Interviewer: The target is a type II toxin-antitoxin system RelE/ParE family toxin from Gammaproteobacteria.

Target sequence: MANYPLRFQSRAEKDLAGLPRKDQIHIIKGITALQNNLFGDIKKLKSTHPEYRLRVGDYRILFEIVDSIIIIHRVGHRREIYR

Starting minibinder: QKFSYKEMAEEVKKMEKLIKRSPGDGDYQKLRSALLRVLYELLVEFQRGEGDEEKREEYEEELRILLSFLASLIAQQ

Here is the predicted structure of the unmutated complex.
Amino acid sequence: MANYPLRFQSRAEKDLAGLPRKDQIHIIKGITALQNNLFGDIKKLKSTHPEYRLRVGDYRILFEIVDSIIIIHRVGHRREIYR
Amino acid sequence: QKFSYKEMAEEVKKMEKLIKRSPGDGDYQKLRSALLRVLYELLVEFQRGEGDEEKREEYEEELRILLSFLASLIAQQ
């Protein structure tokens, strides 16, 4: 019932659009669950912007919440998104 | 309930019309285009898998997930 509106930053759109079909679908399932009352494997990253990370298999979704809107900044493989 | 290929193809075509009718103001154009392409790819696999009930159900589920997600993106405009 509690459904958070979703926005993608330009970089996150490119990230997701460039992934293989099965990975796109898996990530979309995870993001849809996140929209539903913040369900998922979420971690708050210290002193980092955006400050939240959602784990979906080998992928990480970096996001923030502003005025109850989920704003997706990055979507990437765990090896490439952490530095 | 199970959808025939014809029924599923109609849903994908309706989504394409919605995406193309929505103004290209930059919001999610790249993502919508990419996912529309995936919808058509899945539709082909759905048709090819009609003899394999397990694969057919998997592709139908994926199609429904993407259709619902795209509808949600458009509705948030």

All structures and binding outcomes here are computed predictions, not measurements.

How would binding shift if the binder took on Leu42→Tyr + Glu45→Ile?

Designer: It is predicted to weaken. In the binder's second helix, Leu42 rests against target Arg21 and Ile25, while tyrosine keeps only Ile25. Isoleucine loses Glu45's faint touch on that arginine. Binder Glu41 gains a salt bridge to it, apparently too little compensation. The starting design remains the current lead.

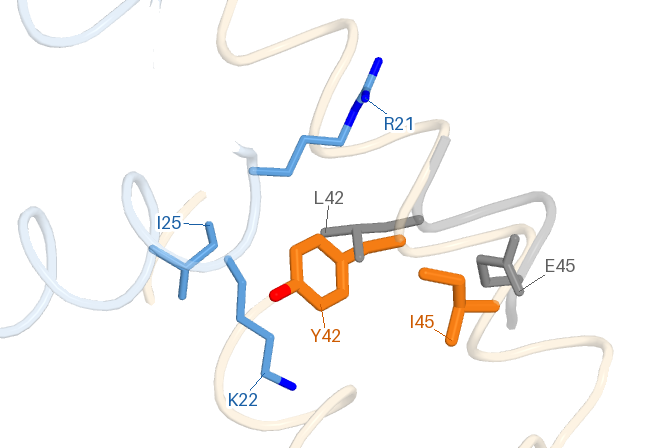
Leu42→Tyr + Glu45→Ile near target Arg21, Lys22 and Ile25, with old side chains gray, new ones orange and target residues blue. Here and below, any dashes link polar atoms that lie close in one sampled model; some don't hold up in repeat predictions, and the text doesn't count them.

Interviewer: Up, down or flat: how does Tyr28→Ile + Leu42→Val affect binding?

Designer: About flat in the prediction, so the current lead stays. Tyr28, in the second helix, lies against target Arg7 and Phe8 and hydrogen-bonds to the Phe8 backbone. Isoleucine gives those up, but keeps the backbone hydrogen bond to target Glu13 and adds packing there. Val42 retains target Arg21 while losing Ile25. Together, these smaller hydrophobic side chains seem adequate.

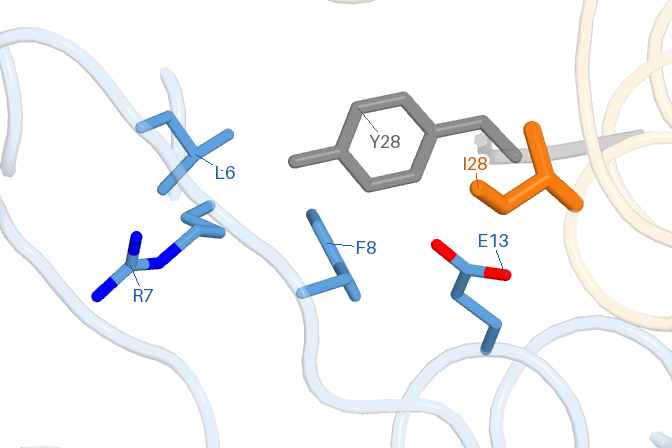
Tyr28→Ile beside target Leu6, Arg7, Phe8 and Glu13.

Interviewer: Does Leu42→Ala + Leu73→Met make this a weaker binder?

Designer: Yes, it is modelled as weaker. Alanine loses target Ile25 and only grazes Arg21. In the third helix, methionine loses Leu73's light contact with target Phe8, and binder Tyr28 stops packing against that ring too. Contact thins in two places, so neither replacement can take the blame alone.

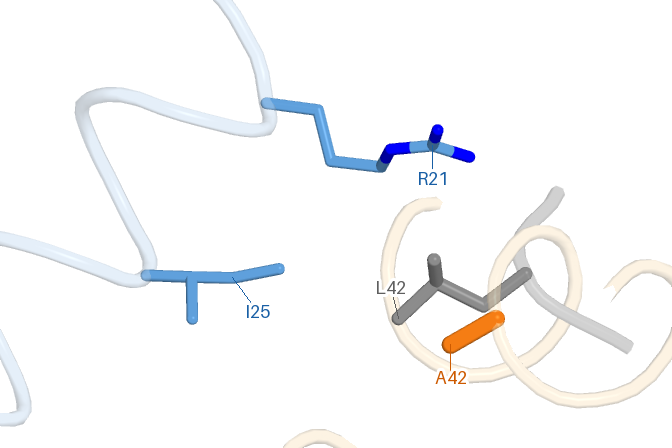
Leu42→Ala beside target Arg21 and Ile25.

Interviewer: Would you expect Glu41→Arg + Glu58→Lys + Leu66→Val to loosen the binder's hold?

Designer: Yes, the predicted hold loosens. Glu41 skims target Arg21, and arginine there brings two positive charges together, which plausibly repel. Leu66 brushes target Ile25 and Ile28, whereas valine reaches only Ile25. Binder position 58 has no lasting contact either way, and Tyr28 loses its packing against target Phe8.

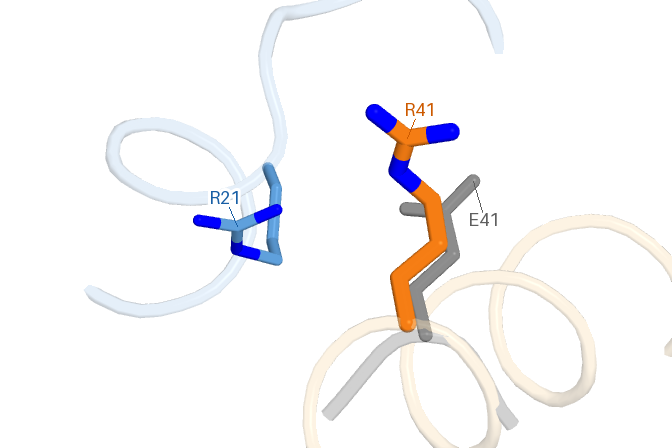
Glu41→Arg next to target Arg21.

Interviewer: How would binding shift with Leu31→Phe + Tyr59→Ala?

Designer: It is expected to weaken. Leu31, in the second helix, nestles among target Phe8, Glu13 and Leu16, and phenylalanine loses Phe8. Binder Tyr28, Ala34 and Leu35 also lose packing, although Glu45 gains a salt bridge to target Arg21. The ring may be too bulky, but removing Tyr59, which has no steady target contact, could also affect the binder's fold.

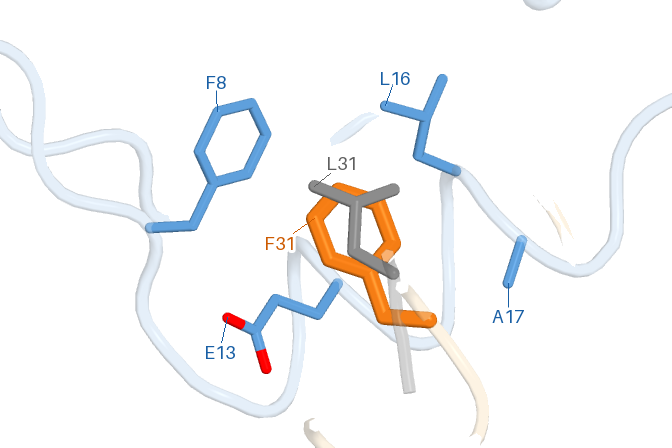
Leu31→Phe among target Phe8, Glu13, Leu16 and Ala17.

Interviewer: Up, down or flat for Glu41→Asn + Leu42→Glu?

Designer: Down, by the prediction. Asparagine skims target Arg21 much as Glu41 does. Glu42 keeps leucine's contact with target Ile25 but loses Arg21, forming no salt bridge, and binder Tyr28 no longer packs against target Phe8. A charge beside a hydrophobic side chain may be costly without a partner.

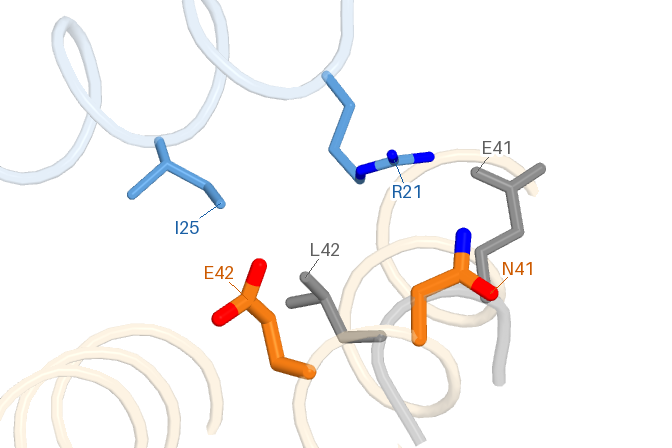
Glu41→Asn + Leu42→Glu near target Arg21 and Ile25.

Interviewer: Does Tyr28→His + Leu31→Met + Leu35→Ile weaken binding?

Designer: Yes, computed binding is weaker. Histidine hydrogen-bonds to target Glu13 but drops tyrosine's contacts with Arg7 and Phe8. Binder Met31 keeps leucine's partners, and Ile35 still meets target Ile28. Since an earlier design tolerates losing the tyrosine, the contacts don't fully explain this result.

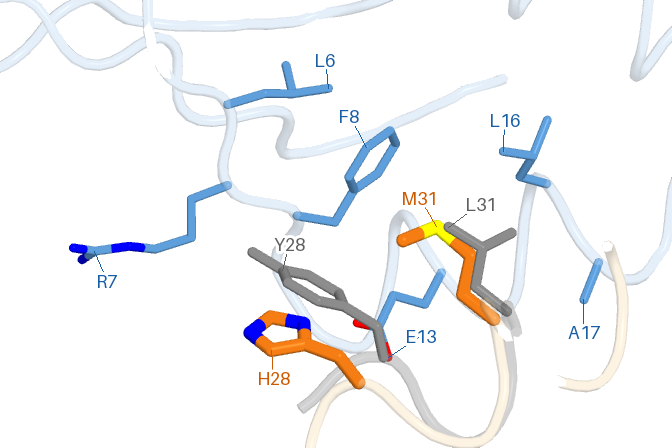
Tyr28→His + Leu31→Met with target Arg7, Phe8, Glu13 and Leu16.

Interviewer: Would you expect Val38→Phe + Tyr59→Trp to loosen the hold?

Designer: Yes, it loosens in the model. Val38, in the second helix, touches target Arg21, and phenylalanine extends to Gln24 and Ile25 as well. Binder Glu61 gains a salt bridge to target Lys29, while position 59 stays out of contact. However, binder Tyr28 and Ala34 lose packing against target Phe8 and Ala17, respectively. Extra bulk may disturb the fit farther along the helix.

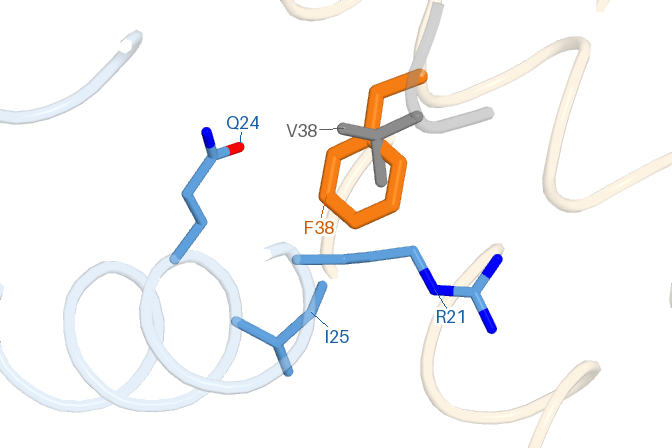
Val38→Phe beside target Arg21, Gln24 and Ile25.

Interviewer: How would binding shift if the binder took on Tyr59→Glu + Ile65→Tyr?

Designer: It is predicted to weaken greatly. In the current lead's third helix, Ile65 leans on target Lys29, while Tyr59 has no steady partner on the target. The new design cannot be placed reliably, so there are no new contacts to interpret. Losing a compact hydrophobic group at 65 is one possible cause.

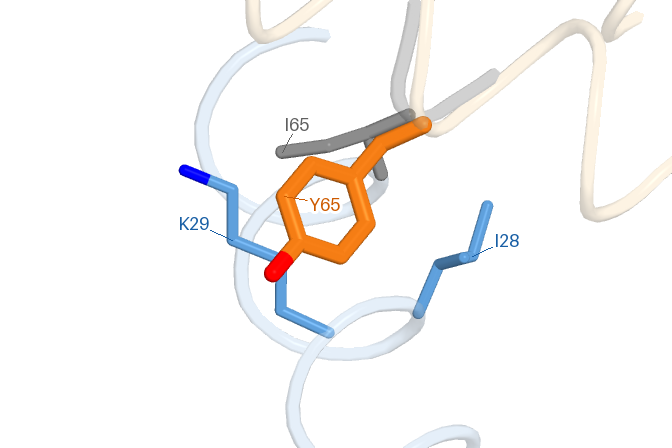
Ile65→Tyr near target Ile28 and Lys29.

Interviewer: Up, down or flat: what does Tyr28→Met + Glu53→Ala do?

Designer: Roughly flat, as computed, and neither is kept. Methionine trades tyrosine's contacts with target Arg7 and Phe8 for packing against Glu13, preserving the backbone hydrogen bond there. Binder position 53 stays off the interface. Binder Glu41 gains a salt bridge to target Arg21, and Glu62 reaches target Lys29. Perhaps offsetting this, binder Ala34 and Leu42 lose some packing, and Asp25 approaches the like charge of target Glu13.

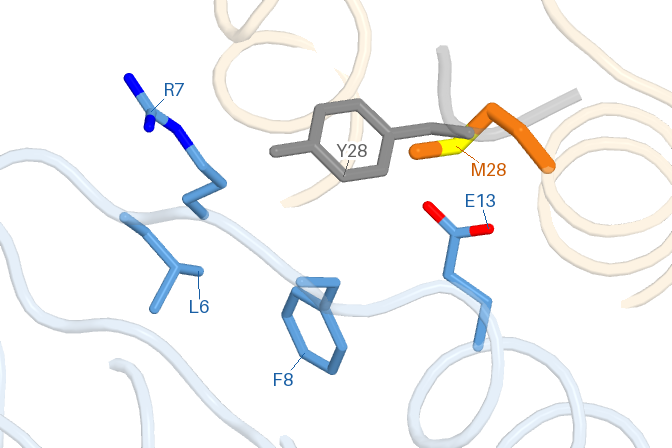
Tyr28→Met beside target Leu6, Arg7, Phe8 and Glu13.

Interviewer: Does Ile65→Asp + Gln76→Tyr make a weaker binder?

Designer: Yes, far weaker in the prediction. Ile65 normally contacts target Lys29, and Gln76, at the end of the third helix, touches target Pro5 and hydrogen-bonds to the Leu6 backbone. No trustworthy arrangement emerges with both replaced, so I cannot separate their effects.

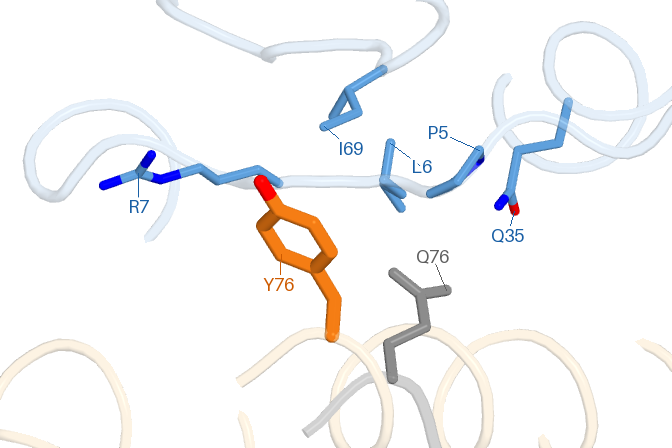
Gln76→Tyr with target Pro5, Leu6, Arg7, Gln35 and Ile69.

Interviewer: Would you expect Tyr28→Met + Arg32→Leu to loosen the hold?

Designer: No, the predicted hold tightens, and this becomes the current lead. Met28 again leaves target Arg7 and Phe8 to pack against Glu13, with binder Asp25 nearby. Target Arg21 gains a salt bridge from binder Glu41 and loses contact with Leu42. Binder position 32 has no steady target contact before or after, so contacts don't explain the gain. Comparison with the earlier methionine design hints that Leu32 helps, perhaps by steadying the second helix, though that design also differs at 53.

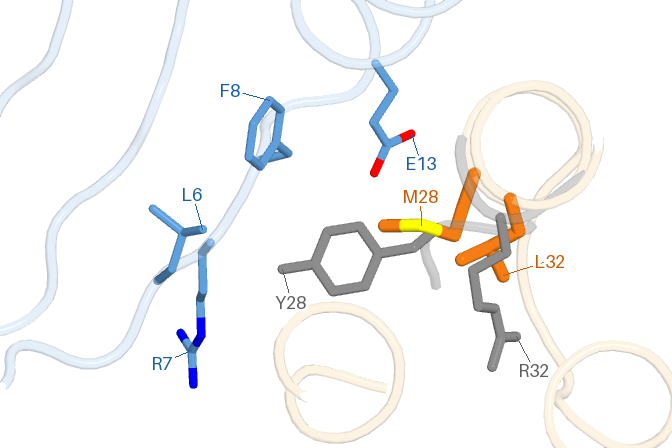
Tyr28→Met + Arg32→Leu with target Leu6, Arg7, Phe8 and Glu13.

Interviewer: How would binding shift with Val38→Ala + Tyr40→Arg?

Designer: It is expected to strengthen, and both join the current lead. Val38 by now touches target Arg21 and Ile25. Alanine keeps only Arg21, while binder Leu35 gains packing against target Gln24. A small residue may let the helix settle better, consistent with the phenylalanine result. Position 40 lacks a steady target contact either way, but could contribute indirectly.

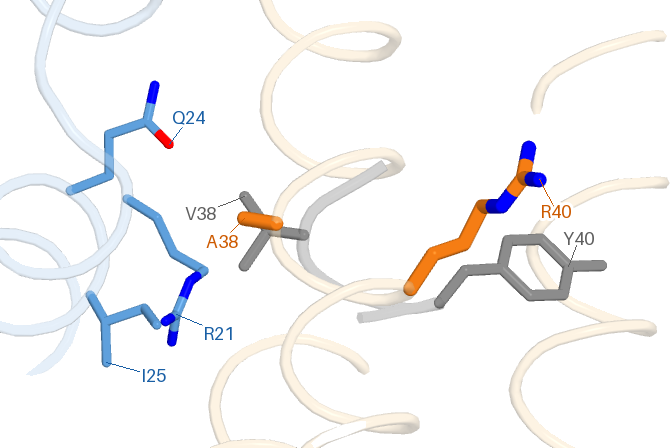
Val38→Ala + Tyr40→Arg with target Arg21, Gln24 and Ile25.

Interviewer: Up, down or flat for Glu41→Asp + Glu62→Leu + Gln76→Asn?

Designer: Sharply down in the model, so none is kept. Asp41 preserves the salt bridge to target Arg21 but not the packing. Leu62 still meets target Ile25 but cannot form glutamate's salt bridge to Lys29. Asn76 keeps the bond to the target's Leu6 backbone while its packing moves from Arg7 to Pro5. The whole binder shifts, gaining some packing but breaking Met28's backbone bond to target Glu13. Shorter side chains and a lost charge pair may together misalign it.

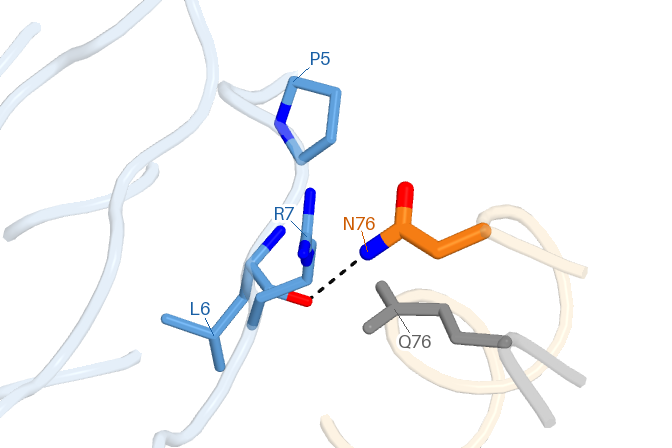
Gln76→Asn beside target Pro5, Leu6 and Arg7.

Interviewer: Does Ala34→Ser + Leu42→Ala + Glu45→Asp make a weaker binder?

Designer: No, it is predicted to be stronger, and all three enter the current lead. Serine keeps alanine's packing against target Ala17 and adds hydrogen bonds to its backbone and to target Gln24. Ala42 gives up target Ile25 and only grazes Arg21. Asp45 turns a faint touch on that arginine into a salt bridge, and binder Glu62 pairs with it too as Glu41 lets go. Binder Glu61 pairs with target Lys29, and Ile65 takes over target Ile28 from Leu35. Ala42 also appears in an earlier, less favored design, so its value seems to depend on its neighbors.

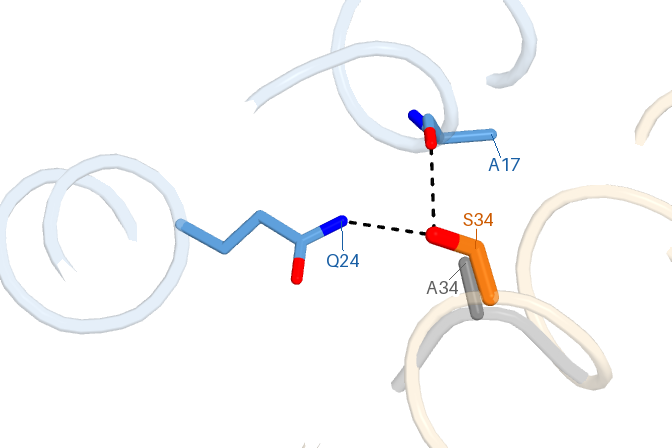
Ala34→Ser beside target Ala17 and Gln24.

Interviewer: Would you expect Asp27→Gly + Gly49→Ala to loosen the hold?

Designer: No, the modelled hold is about unchanged, and the current lead stays. Asp27, early in the second helix, hydrogen-bonds to target Ser10 and rests against Ser10 and Lys14. Glycine merely brushes target Glu13, and binder position 49 remains out of contact. The aspartate's interactions may be worth little, perhaps because water competes for them.

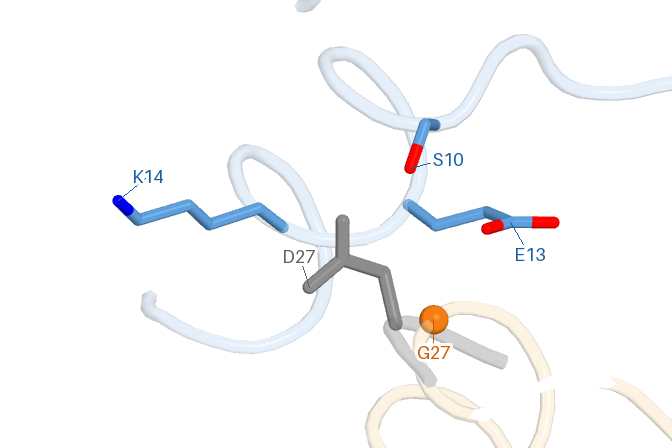
Asp27→Gly near target Ser10, Glu13 and Lys14.

Interviewer: How would binding shift with Lys30→Leu + Arg64→Glu?

Designer: It is predicted to stay much the same, so neither is kept. Lysine and leucine at binder position 30 both just skim target Ala17, and position 64 has no lasting target contact with either charge. Both seem peripheral.

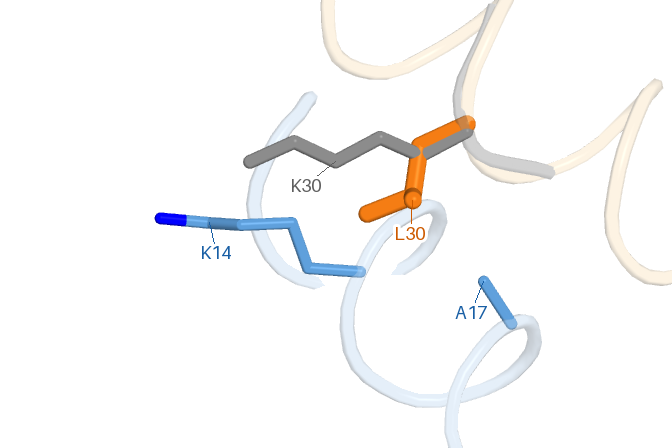
Lys30→Leu near target Lys14 and Ala17.

Interviewer: Which design is best overall?

Designer: The one carrying Tyr28→Met + Arg32→Leu + Ala34→Ser + Val38→Ala + Tyr40→Arg + Leu42→Ala + Glu45→Asp. Its predicted binding is far better than the starting design's, and its interface is modelled with confidence.

Final sequence: QKFSYKEMAEEVKKMEKLIKRSPGDGDMQKLLSSLLRALREALVDFQRGEGDEEKREEYEEELRILLSFLASLIAQQ

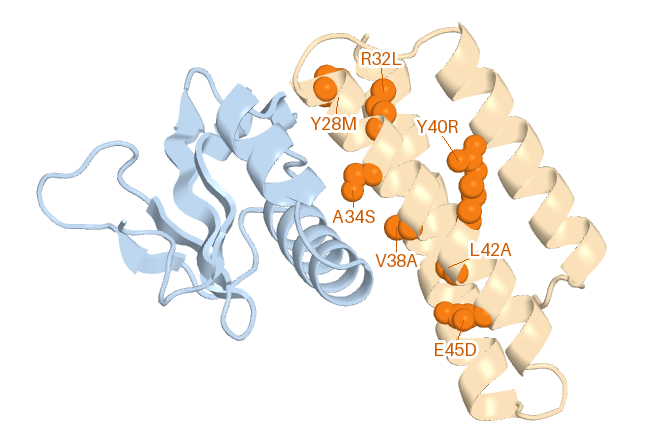
The whole final complex, with the target pale blue, the binder pale orange and side chains that differ from the start as orange spheres.

Interviewer: What does this target want from a binder?

Designer: The predictions favor a hydrophobic face spread over two helices. Binder Met28 meets target Glu13, Leu31 covers target Glu13, Leu16 and Ala17, and Leu35 meets target Gln24. From the third helix, Ile65, Leu66, Phe69 and Leu73 cover target Phe8, Ile25 and Ile28.

Around that face, they favor acids opposite the target's basic residues: binder Asp45, Glu58, Glu61 and Glu62 against target Arg21, Lys22 and Lys29. They also favor hydrogen bonds to the target backbone from Ser34 and Gln76, and small side chains near target Arg21, namely alanine at 38 and, alongside Ser34 and Asp45, at 42.

They disfavor designs with aromatic rings at binder positions 31, 38 or 42, a positive charge at 41, or an unpaired acid at 42. The largest predicted losses accompany replacing Ile65, or changing Glu41, Glu62 and Gln76 together. Since every design combines replacements, each preference at a single position remains an inference.